# Fitting a nanobody to a nuclear transport factor 2 family protein

How does a binder cover a cluster of aromatic side chains while also satisfying the charges and exposed backbone around it? That is the problem posed by this site on a nuclear transport factor 2 family protein from Aestuariivirga sp. All structures and binding verdicts here come from computation, and none has been checked by experiment.

Target sequence: MGLDPVALVVSYHKALNRYDAEEVKRFFAPDARYLSPGVNGAIAGRDAIIAAFSAYFAEHPDQHAVDESIVALNPCAARSVWRLAATSTSTGEAYERRGTETVTFDESGLIVSVVVEDQ

Starting nanobody: QVQLVESGGSLVQPGGSLRLSCAASGRTLSNYIIGWFRQAPGKEREFVAAINWSSGSTNYADSAKGRFTLSRDNTKNTVYLQMNSLKPDDTAVYYCAAGFIFTPLTSTDSVNYWGQGTQVTVSS

This is the structural model for those sequences.
């Protein structure tokens, strides 16, 4: 009947944690938009989003993100509360980033919008 | 990799102006936020300003708003920090920093590349 946006986000995040840009590309609609604190605006379009992910995976092969919770906001959107473990470039010690991510899908189950907010 | 080389640090009188430059080289800059941190004697490095290379959007720390302007020159792969109305409290080593576009460039933990630093001294 309808989409399962929580399951779709789980699958999308598993693809991200495998660092495979071609796998990740298949989740996105061609005209998708990506918004995060670092962008100060949106990355517009699947190709630009995937190019950014490809560069990111090449530079951060040891990063790992975990969803602490994922809840459906409506039939076509879900929000994750996530944490990400990383190594500080300043101290060499472990640190965490935390935030939320809202993923919105079209009727076919492709991502049309991702909004990330760091805490 | 991305390499960052700062220049333009100097001794200047209070109320004066100074322009810092950060020449960037290496990987495609469109995937990065480029910005400035500073470190005053005895203090931690603190965020000053950042620019999204691709969009040109800027973000400023409260201490910089209204006095500092960040800009870029695509033909020279250079980011500029124009500092006006300088105060003794602005005295610090200024570091160019680059962080990946998916992370905020407001914490040293998310900085991928640092420059060597350039000294700015505002002396009464």
């Amino acid at each position: 009947m309808g989409l399962d946006p929580v399951a779709l986000v789980v699958s999308y995040h598993k693809a991200l944690n495998r660092y495979d840009a071609e796998e990740v590309k298949r989740f996105f609609a061609p005209d998708a938009r990506y918004l995060s604190p670092g962008v100060n605006g949106a990355i517009a379009g699947r190709d630009a989003i995937i190019a950014a992910f490809s560069a990111y995976f090449a530079e951060h092969p040891d990063q790992h993100a975990v969803d602490e919770s994922i809840v459906a906001l409506n039939p076509c959107a879900a929000r994750s509360v996530w944490r990400l473990a990383a190594t500080s470039t300043s101290t060499g010690e472990a640190y965490e980033r935390r935030g939320t991510e809202t993923v919105t899908f079209d009727e076919s189950g492709l991502i049309v919008s991702v909004v990330v907010e760091d805490q | 990799q991305v390499q960052l080389v700062e220049s333009g640090g100097s001794l200047v009188q209070p109320g004066g102006s100074l322009r810092l430059s950060c020449a960037a080289s290496g990987r495609t800059l469109s995937n990065y936020i480029i910005g400035w941190f500073r470190q005053a004697p005895g203090k931690e490095r603190e965020f000053v300003a950042a620019i999204n290379w691709s969009s040109g959007s800027t973000n400023y720390a409260d201490s910089a708003k209204g006095r500092f302007t960040l800009s870029r020159d695509n033909t020279k792969n250079t980011v500029y920090l124009q500092m006006n109305s300088l105060k003794p409290d602005d005295t610090a080593v200024y570091y160019c920093a680059a962080g990946f576009i998916f992370t905020p460039l407001t914490s040293t933990d998310s900085v991928n590349y640092w420059g060597q630093g350039t000294q700015v001294t505002v002396s009464s």

Numbering is sequential along each chain, with no antibody scheme. Edited residues belong to the binder, and the residues they touch belong to the target. Each trial modifies the incumbent, the best design so far, and is judged against it.

## The binding loops and the target's helical face

Binder Asn31 rests on Ala55 and Tyr32 grazes Glu59, while Ser57 and Thr108 hydrogen-bond to the backbone of Asn40 and Ser90, respectively. Up, down or flat: predicted binding after Asn31→Gln, Tyr32→Pro, Ser57→Arg and Thr108→Arg?

Down, with no reliable pose. Long arginines may fit poorly where small hydroxyl groups meet backbone, and proline may distort CDR1.

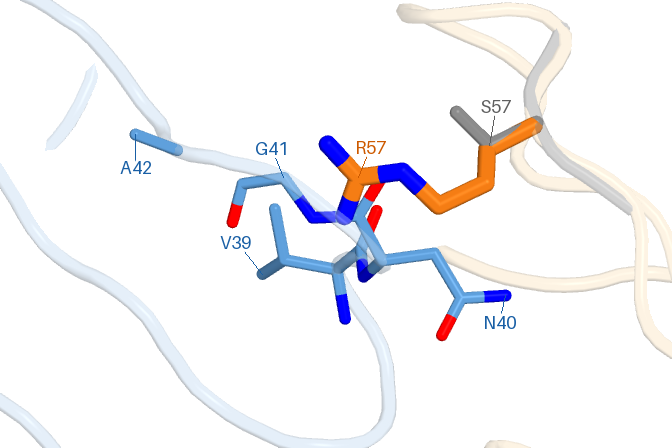
Ser57→Arg overlaid on the incumbent's pose near Val39, Asn40 and Gly41, with the old side chain gray, the new one orange and target residues blue. The close-ups each come from a single predicted structure, whose polar contacts are dashed; only those that persist from model to model count as bonds in the text.

Binder Arg27 forms a salt bridge with Glu59, and Asn31 touches Ala55. In CDR3, Ile101 meets Ser36 and Ile43, and Phe102 nestles among Tyr34, Ile43, Ala52, Phe53 and Tyr56. Would Arg27→Tyr, Asn31→Leu, Ile101→Tyr and Phe102→Leu disrupt binding?

Yes, predicted binding suffers, and the model cannot place the binder confidently. Losing both a charge pair and a well-surrounded ring is a plausible cause.

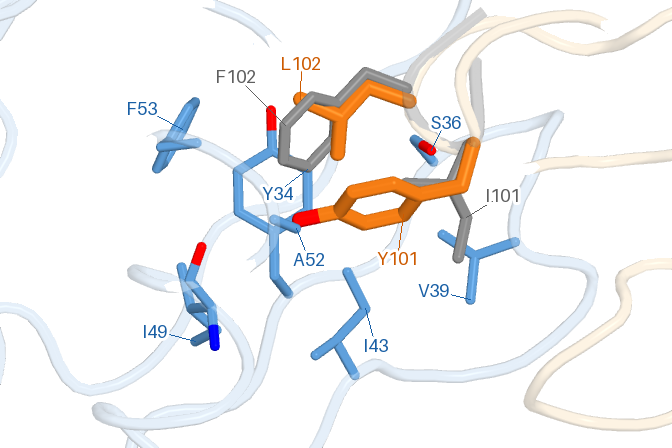
Phe102→Leu and Ile101→Tyr overlaid on the incumbent's pose near Tyr34, Ile43 and Phe53.

Binder Arg27, Ile101 and Phe102 have those same partners, and Asn52 hydrogen-bonds to the Val39 backbone. If we introduced Arg27→Lys, Asn52→Ile, Ile101→Met and Phe102→Tyr, should we expect improvement?

No, expect a decline, with no dependable pose. Isoleucine lacks asparagine's hydrogen-bonding amide, and tyrosine's hydroxyl may lack room in the pocket.

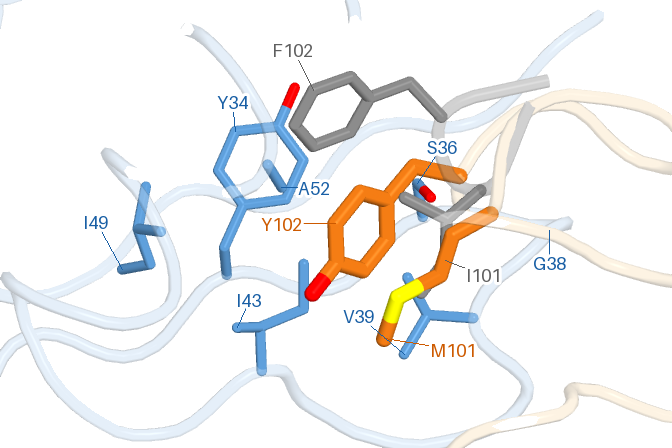
Phe102→Tyr and Ile101→Met overlaid on the incumbent's pose near Tyr34, Ser36 and Ile43.

Binder Arg27 pairs with Glu59, Ile101's backbone bonds to Ser36, Phe102 occupies its pocket and Asp109 lies against Tyr95. Does predicted binding rise, fall or hold after Arg27→Leu, Ile101→Pro, Phe102→Trp and Asp109→Asn?

It falls, and the pose is uncertain. Proline constrains the backbone and removes its NH, while tryptophan may overfill the pocket.

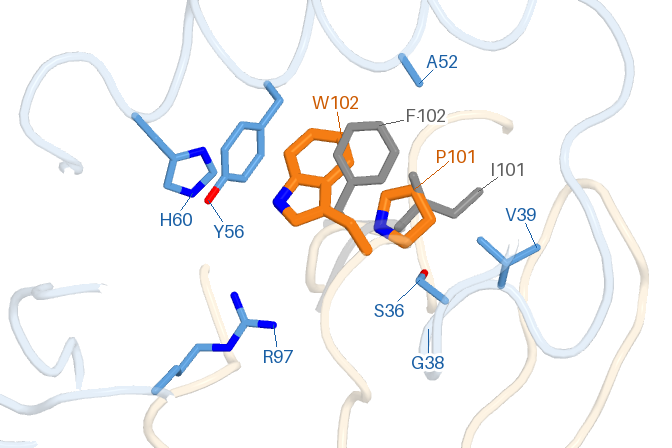
Phe102→Trp and Ile101→Pro overlaid on the incumbent's pose near Ser36, Ala52 and Tyr56.

## CDR3 and the surface around target Arg97

Binder Asn31 touches Ala55, Thr103 touches Arg97, Val111's backbone bonds to Thr89 and Asn112 bonds to His60. Would Asn31→Tyr, Thr103→Phe, Val111→Tyr and Asn112→Asp disrupt binding?

No, they enhance predicted binding, and this becomes the incumbent. The pose shifts: Phe103 packs against Tyr56, Trp82, Leu84 and Arg97, and Asp112 keeps the His60 bond while adding a salt bridge to Arg97. Tyr31 covers Ala51 and Ala52, whereas Tyr111 only brushes Arg97. Added nonpolar burial and charge pairing probably help, though no edit can be credited alone.

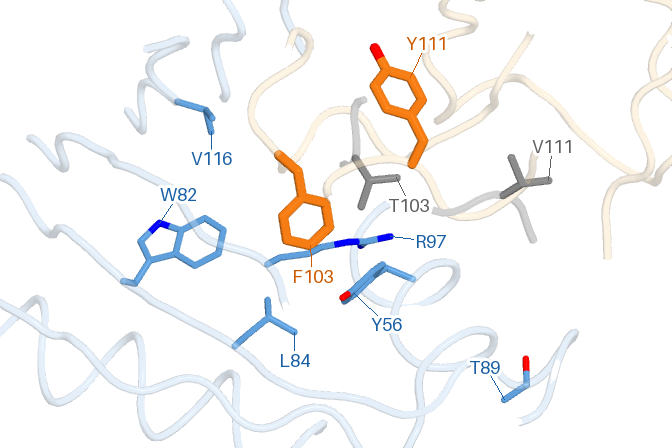
Thr103→Phe and Val111→Tyr with Tyr56, Trp82, Leu84 and Arg97.

Binder Arg27 pairs with Glu59, Tyr31 covers Ala51 and Ala52, Phe102 sits in its pocket and Thr106 meets Asp118. Should we expect improvement from Arg27→Lys, Tyr31→Asn, Phe102→Gly and Thr106→Ile?

No, expect weaker binding. No trustworthy pose emerges, perhaps because glycine leaves the pocket empty.

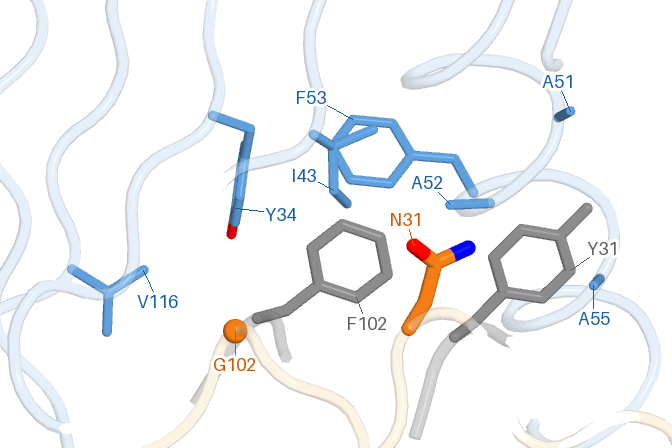
Phe102→Gly and Tyr31→Asn with Tyr34, Ala51, Ala52 and Phe53.

Binder Ile101 lies on Ser36 and Ile43, Phe103 reaches Trp82 and its neighbors, Asp112 links His60 and Arg97, and Tyr113 bonds to Glu59. Up, down or flat: predicted binding after Ile101→Lys, Phe103→Leu, Asp112→Glu and Tyr113→Leu?

Sharply down, without a credible pose. Lysine brings charge to a largely nonpolar contact, and the leucines give up a ring and a hydrogen bond, any of which could matter.

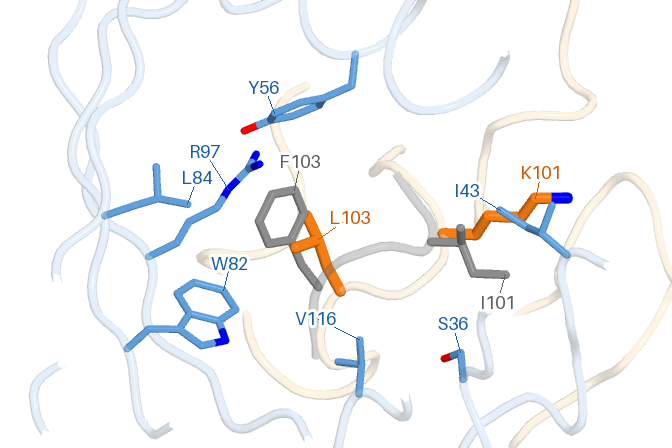
Phe103→Leu and Ile101→Lys overlaid on the incumbent's pose near Ile43, Trp82 and Leu84.

Binder Arg27 pairs with Glu59, Tyr31 covers the two alanines, Ser57 bonds to the Val39 and Asn40 backbone, and Leu105 meets Gly38, Val39 and Asp118. Would Arg27→Tyr, Tyr31→Glu, Ser57→Arg and Leu105→Ile disrupt binding?

Yes, severely, in the prediction, and the binder finds no firm placement. Alanines offer glutamate no charge partner, and arginine may again crowd the target's loop.

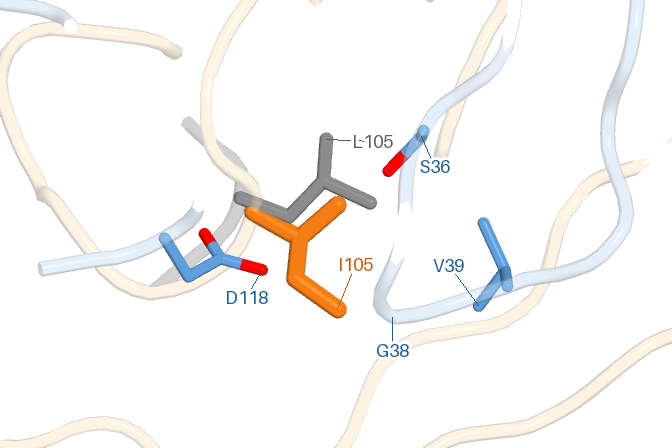
Leu105→Ile with Gly38, Val39 and Asp118.

Binder Tyr31 and Ser57 keep those contacts, while Phe103 and Asp112 both engage Arg97. If we introduced Tyr31→Trp, Ser57→Arg, Phe103→Tyr and Asp112→Thr, should the binder improve?

No, expect a steep decline and an unresolved pose. Threonine cannot form the salt bridge, and a hydroxyl at 103 may sit badly among nonpolar neighbors.

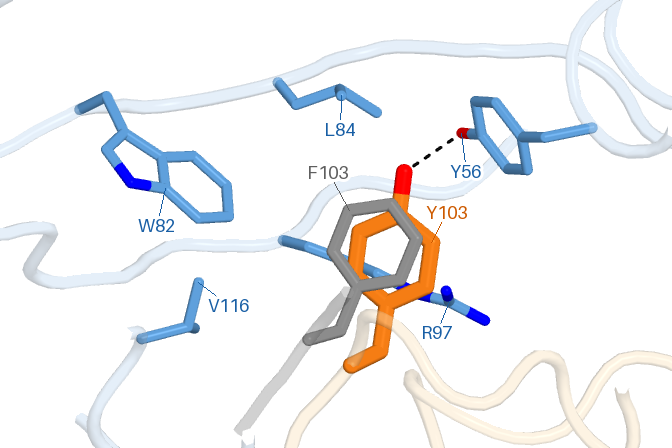
Phe103→Tyr with Tyr56, Trp82, Leu84 and Arg97.

## The target's Val39 loop and nearby strands

Binder Ser55 has no lasting contact, Pro104 rests on Gly99 and Val116, Asp109's backbone bonds to Arg97, and Ser110 grazes Arg97. Which way does predicted binding move after Ser55→Gly, Pro104→Leu, Asp109→Gly and Ser110→Gly?

Strongly up, and all four edits enter the incumbent. Leu104 packs on Asp118, and the glycines leave their positions' contacts unchanged. In CDR2, Asn52 gains a hydrogen bond to Ala42, and Thr58 bonds to Val39 and Asn40, though two contacts elsewhere disappear. Freer loops may settle better, but the contacts do not fully explain so large a gain.

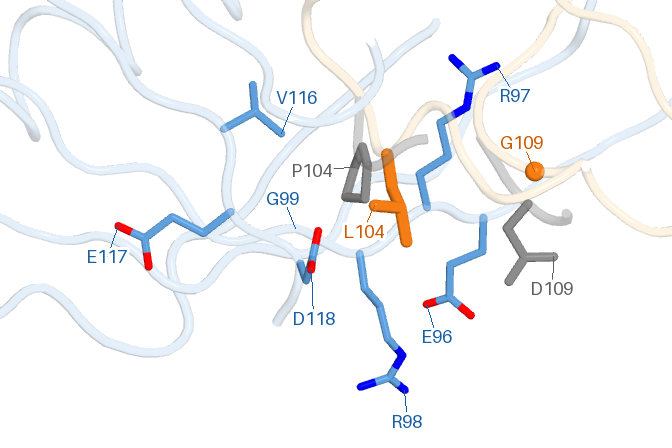
Pro104→Leu and Asp109→Gly with Arg97, Gly99, Val116 and Asp118.

Binder Thr58 makes those bonds through its backbone, and Asn59 touches Gly38, Val39 and Asn40, hydrogen-bonding to Gly38 and Asn40. Would Thr58→Phe and Asn59→Gly disrupt binding?

No, predicted binding improves, and both are kept. Phe58 hardly reaches the target, but Gly59 takes over the backbone pairing with Val39. Binder Phe47 and Ala50 now pack on Val39 in place of Ile33 and Asn52. Removing the side chain at 59 may let the target's loop approach the nanobody's framework.

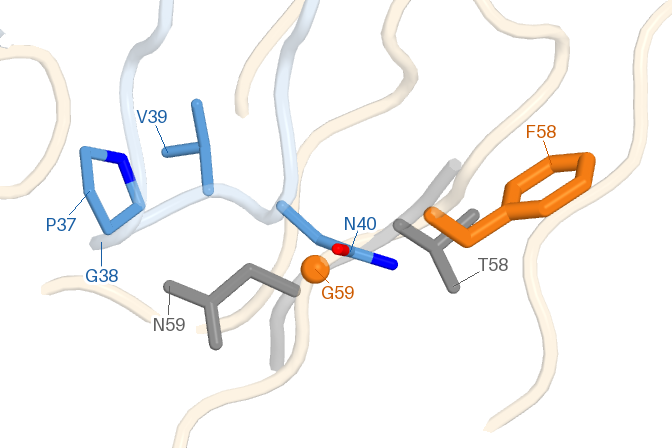
Asn59→Gly and Thr58→Phe with Gly38, Val39 and Asn40.

## The aromatic pocket and its rim

Binder Arg27 and Gly55 now lack steady partners, Tyr31 spans Ala51, Ala52 and Ala55, and Thr106 touches Gly38. Should Arg27→Lys, Tyr31→Val, Gly55→Phe and Thr106→Trp bring improvement?

No, expect a large decline. Phe55 reaches Ala42, but Val31 retains only Ala52 and Trp106 makes no stable contact. The pose shifts, pulling binder Phe47 and Ala50 off Val39 and bringing Asp112 near the like-charged Glu59. These costs probably outweigh the new contacts.

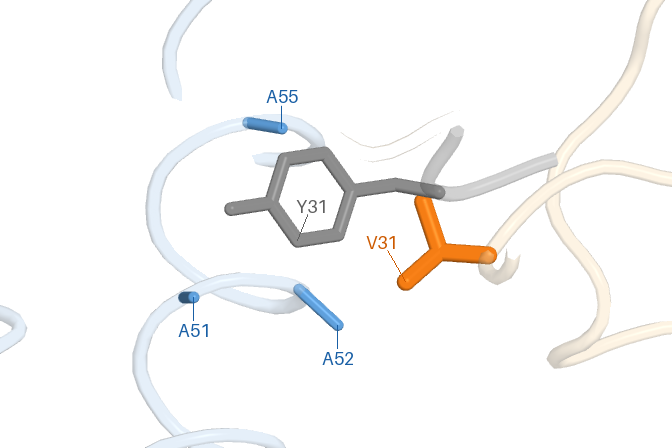
Tyr31→Val with Ala51, Ala52 and Ala55.

Binder Gly59 pairs with the Val39 backbone, and Phe100 lies on Ala55 and Tyr56. Up, down or flat: predicted binding after Gly59→Tyr and Phe100→Lys?

Far down, with no convincing pose. Tyrosine may obstruct the backbone pairing, and lysine is a poor substitute for a ring on this nonpolar surface.

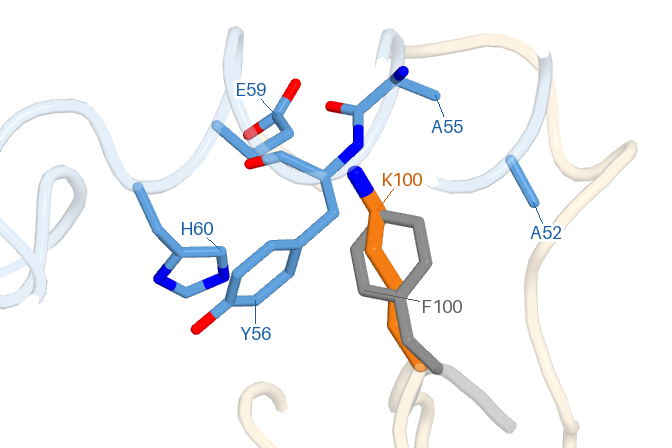
Phe100→Lys overlaid on the incumbent's pose near Ala55, Tyr56 and Glu59.

Binder Tyr31 covers three alanines, Phe102 fills its pocket, Leu104 meets Asp118 and Leu105 meets Val39. Would Tyr31→Arg, Phe102→Glu, Leu104→Tyr and Leu105→Phe disrupt binding?

Yes, predicted binding drops steeply, leaving the pose in doubt. Burying a carboxylate among aromatic rings is likely to be costly.

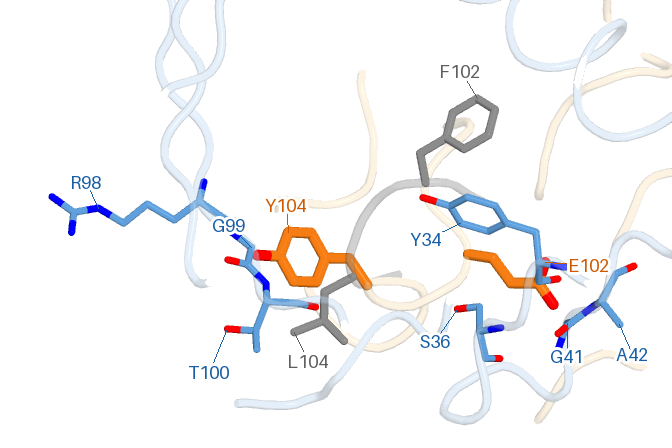
Phe102→Glu and Leu104→Tyr overlaid on the incumbent's pose near Tyr34, Ser36 and Gly99.

Binder Asn52 grazes Ala42, Phe100 lies on Ala55 and Tyr56, Phe102 contacts Tyr34, Ala52, Phe53 and Tyr56, and Leu105 meets Val39. If we introduced Asn52→Val, Phe100→Tyr, Phe102→Ile and Leu105→Gln, should we expect improvement?

No, expect a major decline. Ile102 touches the same four residues, Tyr100 adds Glu59 and Val52 meets Gly41. Gln105 leaves Val39 for Glu117 and Asp118, and binder Phe103 loses Arg97 while gaining Tyr34 and Phe53. The contacts alone hardly explain the drop, though isoleucine may touch the pocket's walls without filling it.

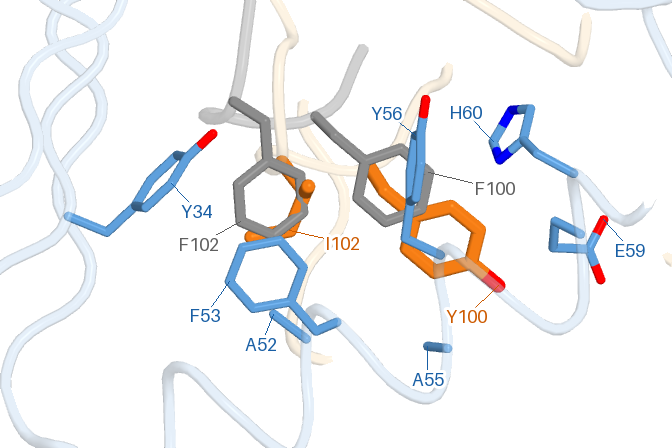
Phe102→Ile and Phe100→Tyr with Tyr34, Phe53, Tyr56 and Glu59.

Binder Ser57 and Phe58 skim Asn40, Gly59 pairs with Val39, and Phe102 holds the pocket. Does predicted binding rise, fall or hold after Ser57→Asn, Phe58→Thr, Gly59→Glu and Phe102→Val?

It falls heavily, and no pose is secure. Valine probably underfills the pocket, while glutamate may crowd Val39.

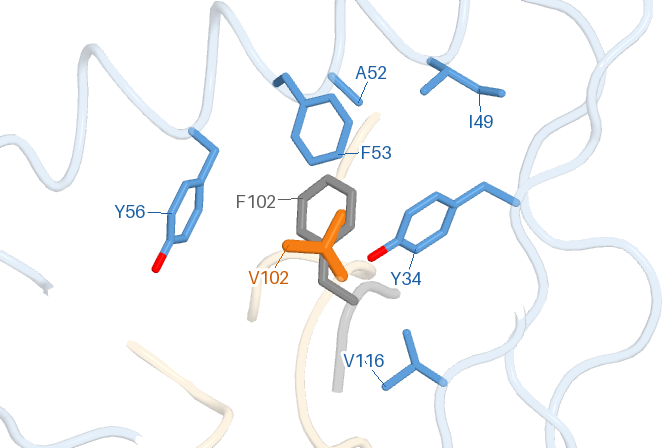
Phe102→Val with Tyr34, Ala52, Phe53 and Tyr56.

Binder Phe102 sits among the target's rings, and Tyr113 hydrogen-bonds to Glu59. Would Phe102→His and Tyr113→His disrupt binding?

Yes, the model predicts a large loss and offers no reliable pose. Histidine may be too small and polar for the pocket, and too short to reach Glu59.

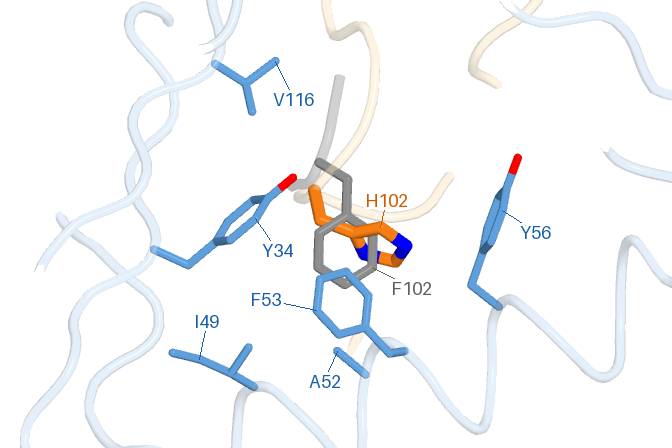
Phe102→His with Tyr34, Ala52, Phe53 and Tyr56.

## What this target asks of a binder

The best design combines the edits of trials 5, 10 and 11. Its modelled interface is confident, and its predicted binding is far better than the starting nanobody's.

Final sequence: QVQLVESGGSLVQPGGSLRLSCAASGRTLSYYIIGWFRQAPGKEREFVAAINWSGGSFGYADSAKGRFTLSRDNTKNTVYLQMNSLKPDDTAVYYCAAGFIFFLLTSTGGYDYWGQGTQVTVSS

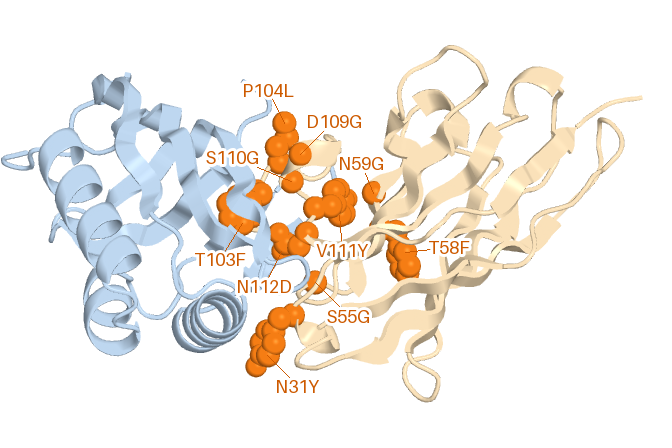
The final complex, with the target pale blue, the binder pale orange and side chains that differ from the start as orange spheres.

The predictions favor a hydrophobic CDR3 stretch of Phe100, Ile101, Phe102 and Phe103. Binder Phe102 sits among target Tyr34, Ala52, Phe53 and Tyr56, and Phe103 reaches target Trp82 and Leu84. Every variant replacing either ring fares worse, although each carries other edits too.

Around this core, the favored binder has Tyr31 over the target's helical alanines, Asp112 between target His60 and Arg97, and Tyr113 bonded to target Glu59. Binder Gly59 pairs with the backbone of target Val39, whose side chain meets binder Phe47, Ala50 and Leu105. Leu104 and glycines at 55, 109 and 110 are favored as a group.

The predictions argue against charges on the nonpolar contacts at binder positions 31 and 100 to 102, against arginine at 57 or bulk at 59, and against changing the size or polarity of the rings at 102 and 103.